# Nanobody variants against a strand-rich face of Hfq

A surface built from β-strands poses two chemical problems at once: its exposed backbone needs precisely placed hydrogen-bond partners, and its mixture of oily and charged side chains needs a matching cover. The surface here belonged to the RNA-binding protein Hfq of Verminephrobacter eiseniae, and the binder was a nanobody (VHH). Nothing was measured in a lab, and every structure and outcome was a computed prediction.

Target sequence: MSNKGQLLQEPFLNTLRREHVPVSIYLVNGIKLQGQIESFDQYVVLLRNTVTQMVFKHAISTIVPGRAVHFSTAEPADANSNNG

Starting nanobody: QVQLVESGGALVQPGGSLRLSCAASGFTFSNVFMRWYRQAPGKEREWVAGIDPSGSTTSYEDSVKGRFTISRDDARNTVYLQMNSLKPEDTAVYYCAAADRRLGRIGVSTLYWGQGTQVTVSS

Modelled complex:
Amino acid sequence: MSNKGQLLQEPFLNTLRREHVPVSIYLVNGIKLQGQIESFDQYVVLLRNTVTQMVFKHAISTIVPGRAVHFSTAEPADANSNNG
Amino acid sequence: QVQLVESGGALVQPGGSLRLSCAASGFTFSNVFMRWYRQAPGKEREWVAGIDPSGSTTSYEDSVKGRFTISRDDARNTVYLQMNSLKPEDTAVYYCAAADRRLGRIGVSTLYWGQGTQVTVSS
Repeated sequence: MSNKGQLLQEPFLNTLRREHVPVSIYLVNGIKLQGQIESFDQYVVLLRNTVTQMVFKHAISTIVPGRAVHFSTAEPADANSNNG
Repeated sequence: QVQLVESGGALVQPGGSLRLSCAASGFTFSNVFMRWYRQAPGKEREWVAGIDPSGSTTSYEDSVKGRFTISRDDARNTVYLQMNSLKPEDTAVYYCAAADRRLGRIGVSTLYWGQGTQVTVSS
């Protein structure tokens, strides 16, 4: 599996988290989850709704924002210094 | 009812060590993924380390690899974070988090949080 998707996912995920964008997360088994991205790391995405759901990245088919987003490859001001 | 209680946070000098503990109740502990997160002042909460239900798979955020070790004692329903070679940038509130594998059979489970324990690394 190439790292190309991982690089794109981090700026995308950071924007969704930082801007509190409502998202739908579709799992590879067809399950749809809805909420806002609270946090993420190399292995999981934390999706917040009435609870916090830990979603393994390997189980994710796609993440669909509920509204249009603009993201940047520039260093984000509100992320920690670690780029997992 | 689910409860996670962290302990062991303290003020230590750079280069020092601490062991954090997280006592879990309300779970069948052998089914539980355990993770540590931390939140420094003015920062977002970040993942630090994780351990699967069997204890055979551990994972770490890059800045702590080689310095921190996560472990579990299923007889005591407790997860630990051994923190060595502590640096001022490790200063944070450390949170234990747990997810039950049974609800996450398909790669998703509810994550429960503890209340946190303060670690301060300062000379």

Residues are numbered sequentially along each chain, without an antibody scheme. Each variant was made from, and compared with, the best design so far, called the reference.

## CDR3 along the target strand, with CDR1 beside it

V108N+L111G changed two CDR3 residues. Val108 had rested against target Leu27, Leu33, Gln53 and Val55, while Leu111 had touched target Leu46, Thr52 and Met54 and shared a backbone hydrogen bond with Thr52. The variant was predicted to bind far less tightly than the reference. It had no reliable placement on Hfq. Loss of nonpolar packing was a likely cause, though the two effects could not be separated.

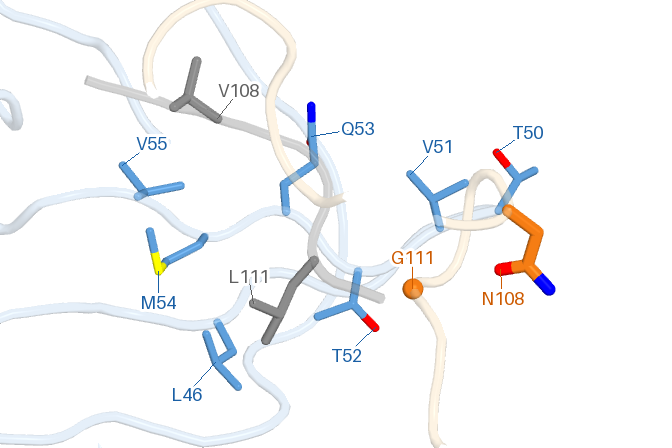
V108N+L111G overlaid on the reference pose near target Leu46 and Thr50 to Val55, with old side chains gray, new ones orange and target residues blue. Here and below, any dashes link polar atoms that lie close in one sampled model; some don't hold up in repeat predictions, and the text doesn't count them.

F33Y+L111T added a hydroxyl to CDR1 Phe33, which had lain on target Met54 and Phe56, and put threonine in place of Leu111. The computed result was much weaker binding. No dependable structure emerged. Both substitutions brought polar groups toward Met54, and either might have been responsible.

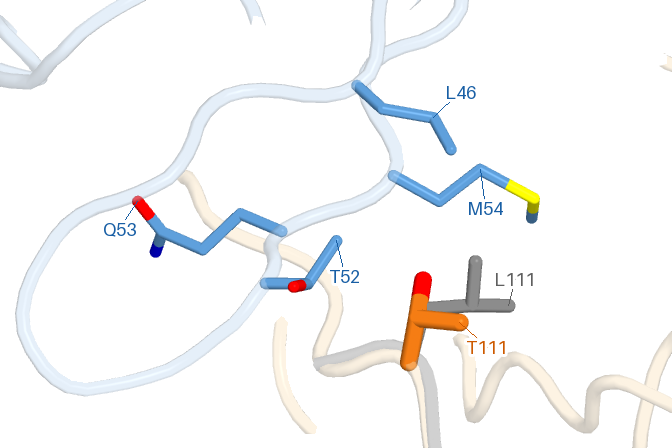
L111T superimposed on the reference pose beside target Leu46, Thr52, Gln53 and Met54.

G107L gave a side chain to CDR3 Gly107, whose backbone had hydrogen-bonded to that of target Phe56. On this target it was a probable impairment. The new contacts were uncertain, but leucine may have crowded the backbone pairing or resisted a conformation that glycine adopts easily.

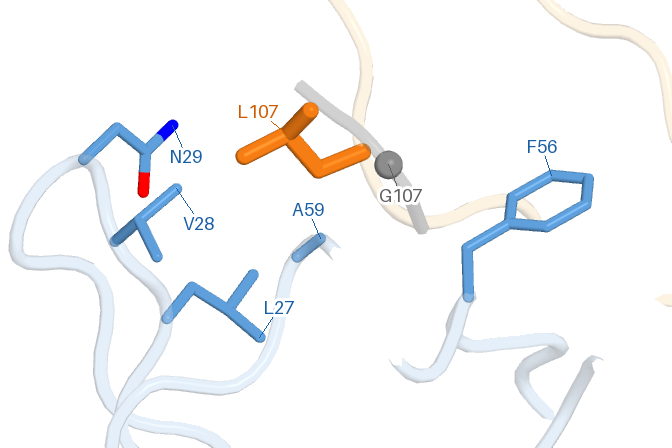
G107L among target Leu27, Val28, Asn29, Phe56 and Ala59.

F33M+R35S replaced the Phe33 ring together with CDR1 Arg35, which had formed a salt bridge with target Asp41 and touched target Val44. The modelled complex held together far less tightly than the reference. Its geometry was unresolved, and the missing ring, the missing charge or both could have accounted for the drop.

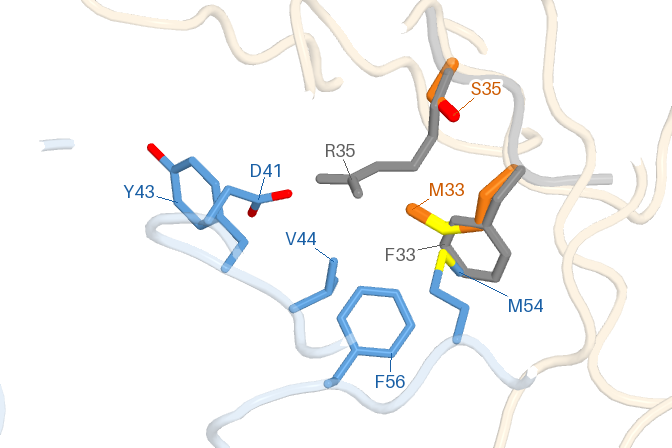
F33M+R35S overlaid on the reference pose with target Asp41, Val44, Met54 and Phe56.

A99K put a long, charged side chain at CDR3 Ala99, whose methyl group had met target Met54. Much weaker binding was computed. Without a trustworthy pose the reason was only an inference: lysine probably lacked both room and a counter-charge beside the methionine.

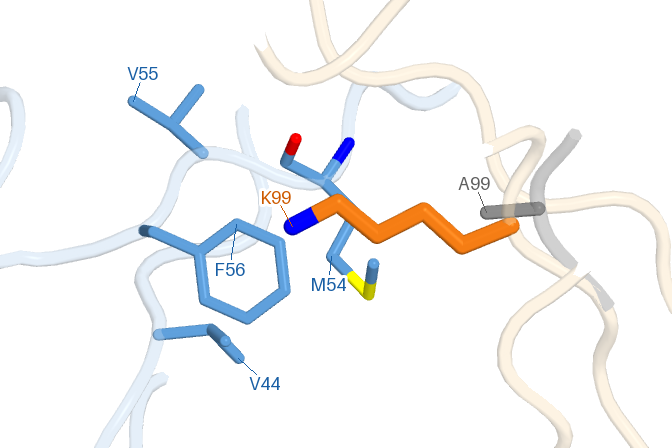
A99K placed on the reference pose near target Val44, Met54, Val55 and Phe56.

V108T exchanged a methyl for a hydroxyl on binder Val108, in its seat among target Leu27, Leu33, Gln53 and Val55. The prediction was a large impairment, with no settled binding mode. Threonine has nearly the shape of valine, so polarity was the likelier problem.

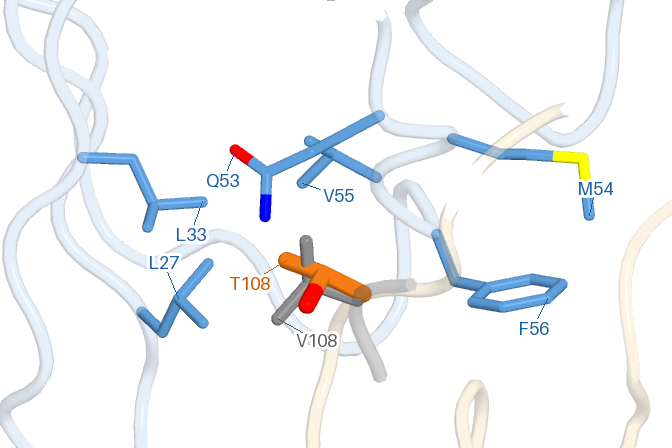
V108T facing target Leu27, Leu33 and Gln53 to Phe56.

L111M put an unbranched nonpolar chain where binder Leu111 had met target Leu46, Thr52 and Met54. This variant was expected to bind far less tightly than the reference. It could not be positioned reliably, and the result suggested that the site needed leucine's shape as well as its oiliness. The starting design remained the reference.

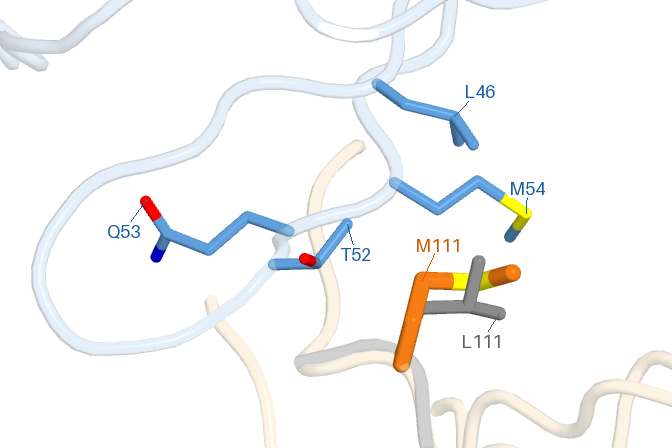
L111M next to target Leu46, Thr52, Gln53 and Met54.

## The two ends of the paired CDR3 segment

I106G removed the side chain of binder Ile106, which had only grazed target Leu27, Asn29, Ile31 and Ala59. Tighter binding was computed, and the substitution was carried forward. Gly106 still brushed Leu27, Asn29 and Ala59 but no longer Ile31. These contacts did not explain the gain, although a more flexible backbone may have helped the following residues settle against the target strand.

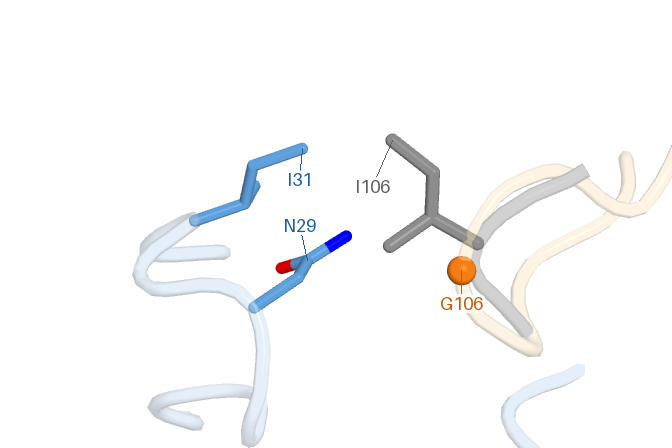
I106G near target Asn29 and Ile31.

L111V shortened the binder leucine that had spanned target Leu46, Thr52 and Met54. Against the new reference it was a probable impairment, and a large one. Val111 kept the backbone bond to Thr52 and touched target Thr52, Gln53 and Met54, but fell short of Leu46. That lost reach likely mattered, and a new hydrogen bond from binder Glu44 to target His20 did not compensate.

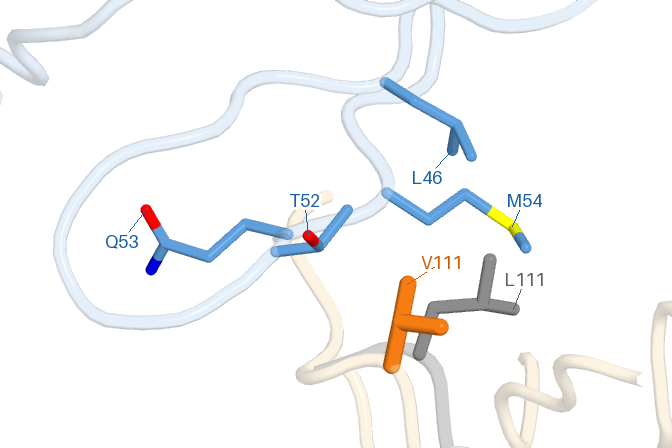
L111V with target Leu46, Thr52, Gln53 and Met54.

T110K placed a positive charge at binder Thr110, which had made only glancing contact with target Thr52. The complex was predicted to be far less tightly bound than the reference. Lys110 touched Thr52 just as lightly, so the contacts offered no explanation. Threonine's preference for an extended backbone may have been supporting the segment.

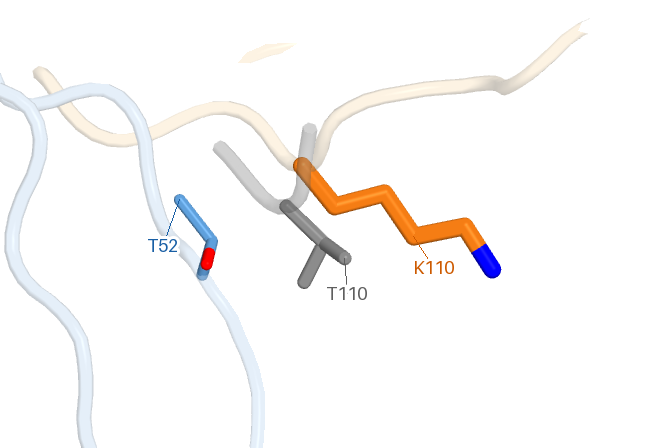
T110K beside target Thr52.

## Around target Met54 and its neighbours

F33S took away the CDR1 ring that had covered target Met54 and Phe56. The calculation gave much weaker binding and no credible pose. As a lone substitution, it showed that position 33 mattered in its own right, presumably because a small polar residue could not cover those nonpolar side chains.

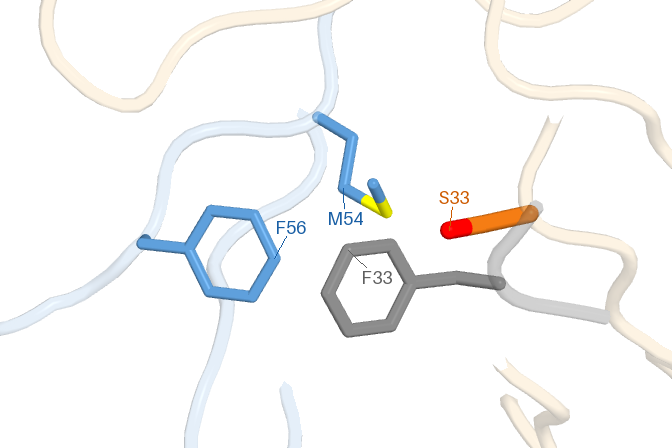
F33S opposite target Met54 and Phe56.

S109V altered CDR3 Ser109, which had held target Met54 through a backbone hydrogen bond alone. It was a probable improvement, and it joined I106G in the reference. Val109 kept that bond and also packed against Met54, so a nonpolar, β-branched residue seemed to suit this strand pairing. Elsewhere, binder Trp113 gained contact with target Thr52, while binder Glu44 lost its salt bridge to target Arg17.

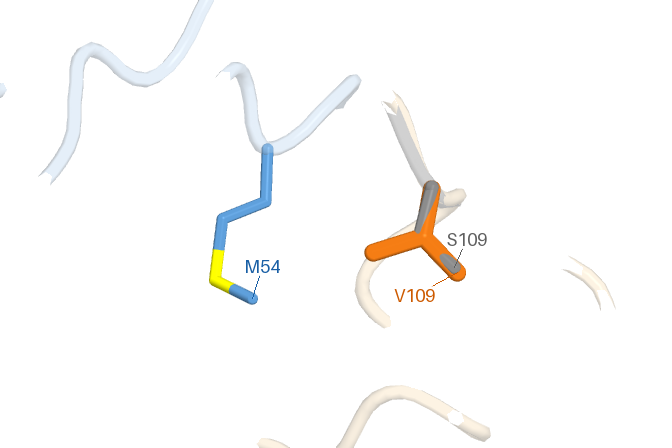
S109V alongside target Met54.

T57V+V109A changed CDR2 Thr57, which had no persistent target contact, and trimmed the binder valine lying on Met54. The variant was modelled as binding less tightly than the reference. Val57 made no lasting contact either, and Ala109 kept the backbone bond but lost the packing. That loss was the likelier cause, although neither substitution was tested alone. The salt bridge from binder Glu44 to target Arg17 returned without making up the difference.

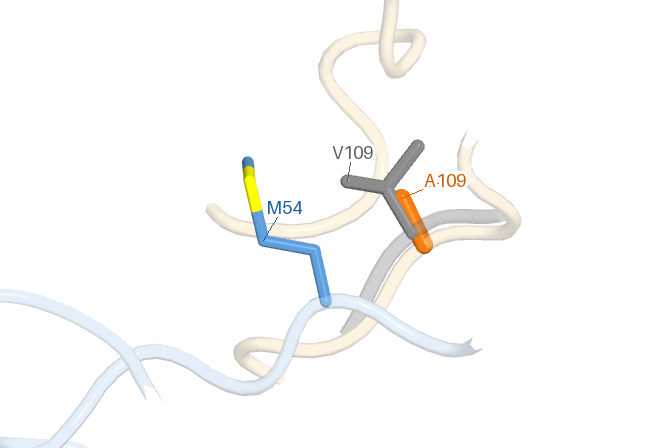
V109A beside target Met54.

R35K kept the positive charge of binder Arg35, which in this reference had paired with target Asp41 and leaned on target Met54. Computed binding was much weaker. No reliable arrangement was found, but charge alone appeared insufficient. Arginine's longer reach and flat, hydrogen-bonding guanidinium group probably fitted the aspartate better.

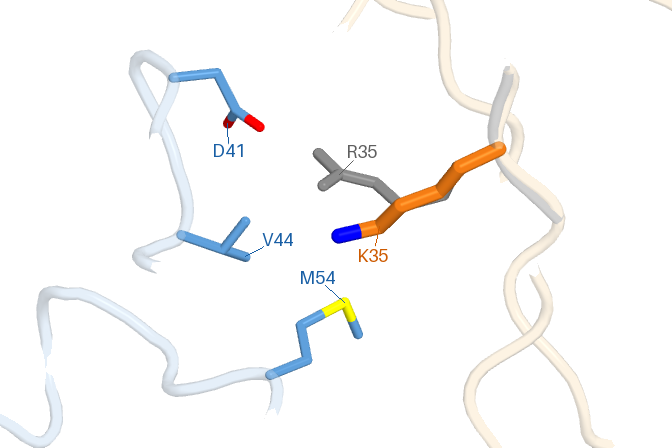
R35K overlaid on the reference pose with target Asp41, Val44 and Met54.

L111E introduced a carboxylate where binder Leu111 had nestled against target Leu46, Thr52 and Met54. A severe impairment was predicted, and the new contacts could not be assigned. Burying a charge between leucine and methionine would be costly, in keeping with a site that appeared selective for both chemistry and shape.

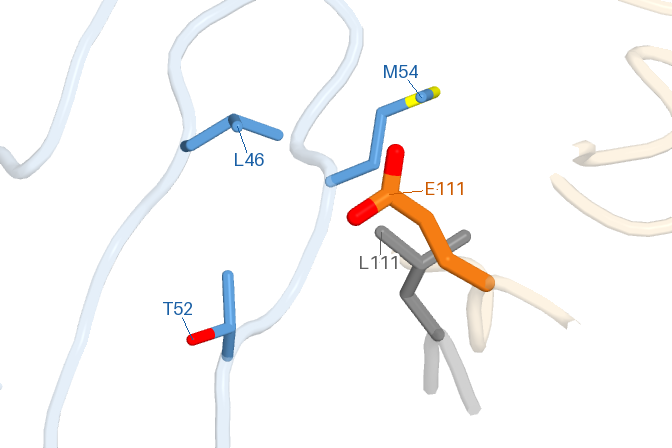
L111E among target Leu46, Thr52 and Met54.

V32A+V109I shortened CDR1 Val32, which had no stable target contact, and enlarged binder Val109, which had packed and hydrogen-bonded with target Met54. The variant was predicted to bind more tightly than the reference, and both substitutions were kept. Ala32 stayed off the target, while Ile109 retained the backbone bond to Met54 and now packed against target Phe56. Reaching that ring plausibly helped, but an indirect contribution from Ala32 could not be excluded.

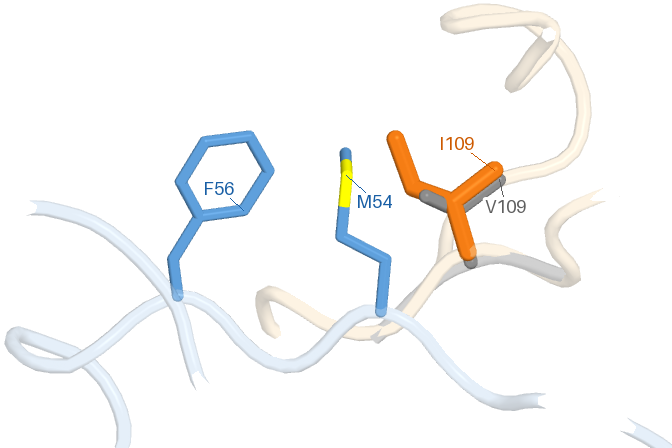
V109I with target Met54 and Phe56.

V108T was then made in this updated reference, where binder Val108 still touched target Leu27, Leu33, Gln53 and Val55. The computation again gave much weaker binding. This time the contacts could be read: Thr108 kept Leu33 and Val55 but lost Leu27 and Gln53. This supported the inference that a hydroxyl sat poorly in the largely nonpolar patch.

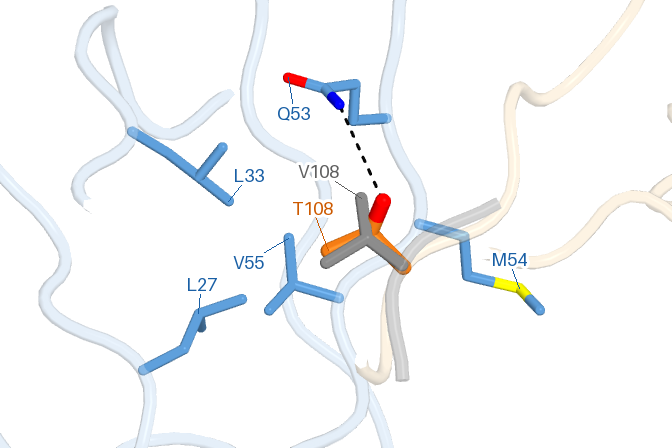
V108T near target Leu27, Leu33, Gln53, Met54 and Val55.

## The interface as a whole

The best design of the series carried V32A+I106G+S109I relative to the start. It ranked far above the starting nanobody, and its interface was predicted with confidence.

Final nanobody: QVQLVESGGALVQPGGSLRLSCAASGFTFSNAFMRWYRQAPGKEREWVAGIDPSGSTTSYEDSVKGRFTISRDDARNTVYLQMNSLKPEDTAVYYCAAADRRLGRGGVITLYWGQGTQVTVSS

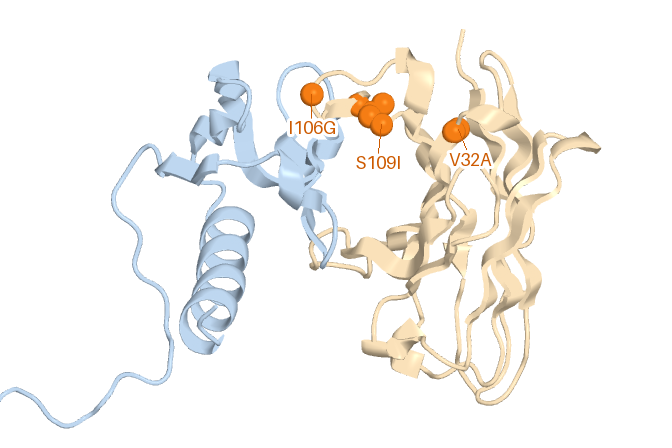
The whole final complex, with Hfq pale blue, the nanobody pale orange and the side chains that differ from the start as orange spheres.

The predictions favored a CDR3 that paired with the target strand, with backbone hydrogen bonds from binder Gly107, Ile109 and Leu111 to target Phe56, Met54 and Thr52, respectively. Along this segment they preferred closely fitted nonpolar side chains: valine at 108 for target Leu27, Leu33 and Val55, a β-branched residue at 109 for Met54 or Phe56, and leucine at 111 to reach Leu46. Glycine at 106 and threonine at 110 were also preferred, for less evident reasons.

Outside CDR3, the favored binder kept Phe33 over target Met54 and Phe56, and Arg35 paired with target Asp41. The framework extended the final interface, with Tyr37 and Trp113 on target Leu46, Trp47 on target Asp41 and Gln42, and Arg45 in a salt bridge with target Glu38, although these positions were never varied.

The predictions disfavored polarity at binder position 108, leucine at 107, serine at 33, and lysine at 35, 99 or 110. They also argued against trusting conservative exchanges at the core of this interface, since R35K, V108T, L111M and L111V each brought a large loss in predicted binding.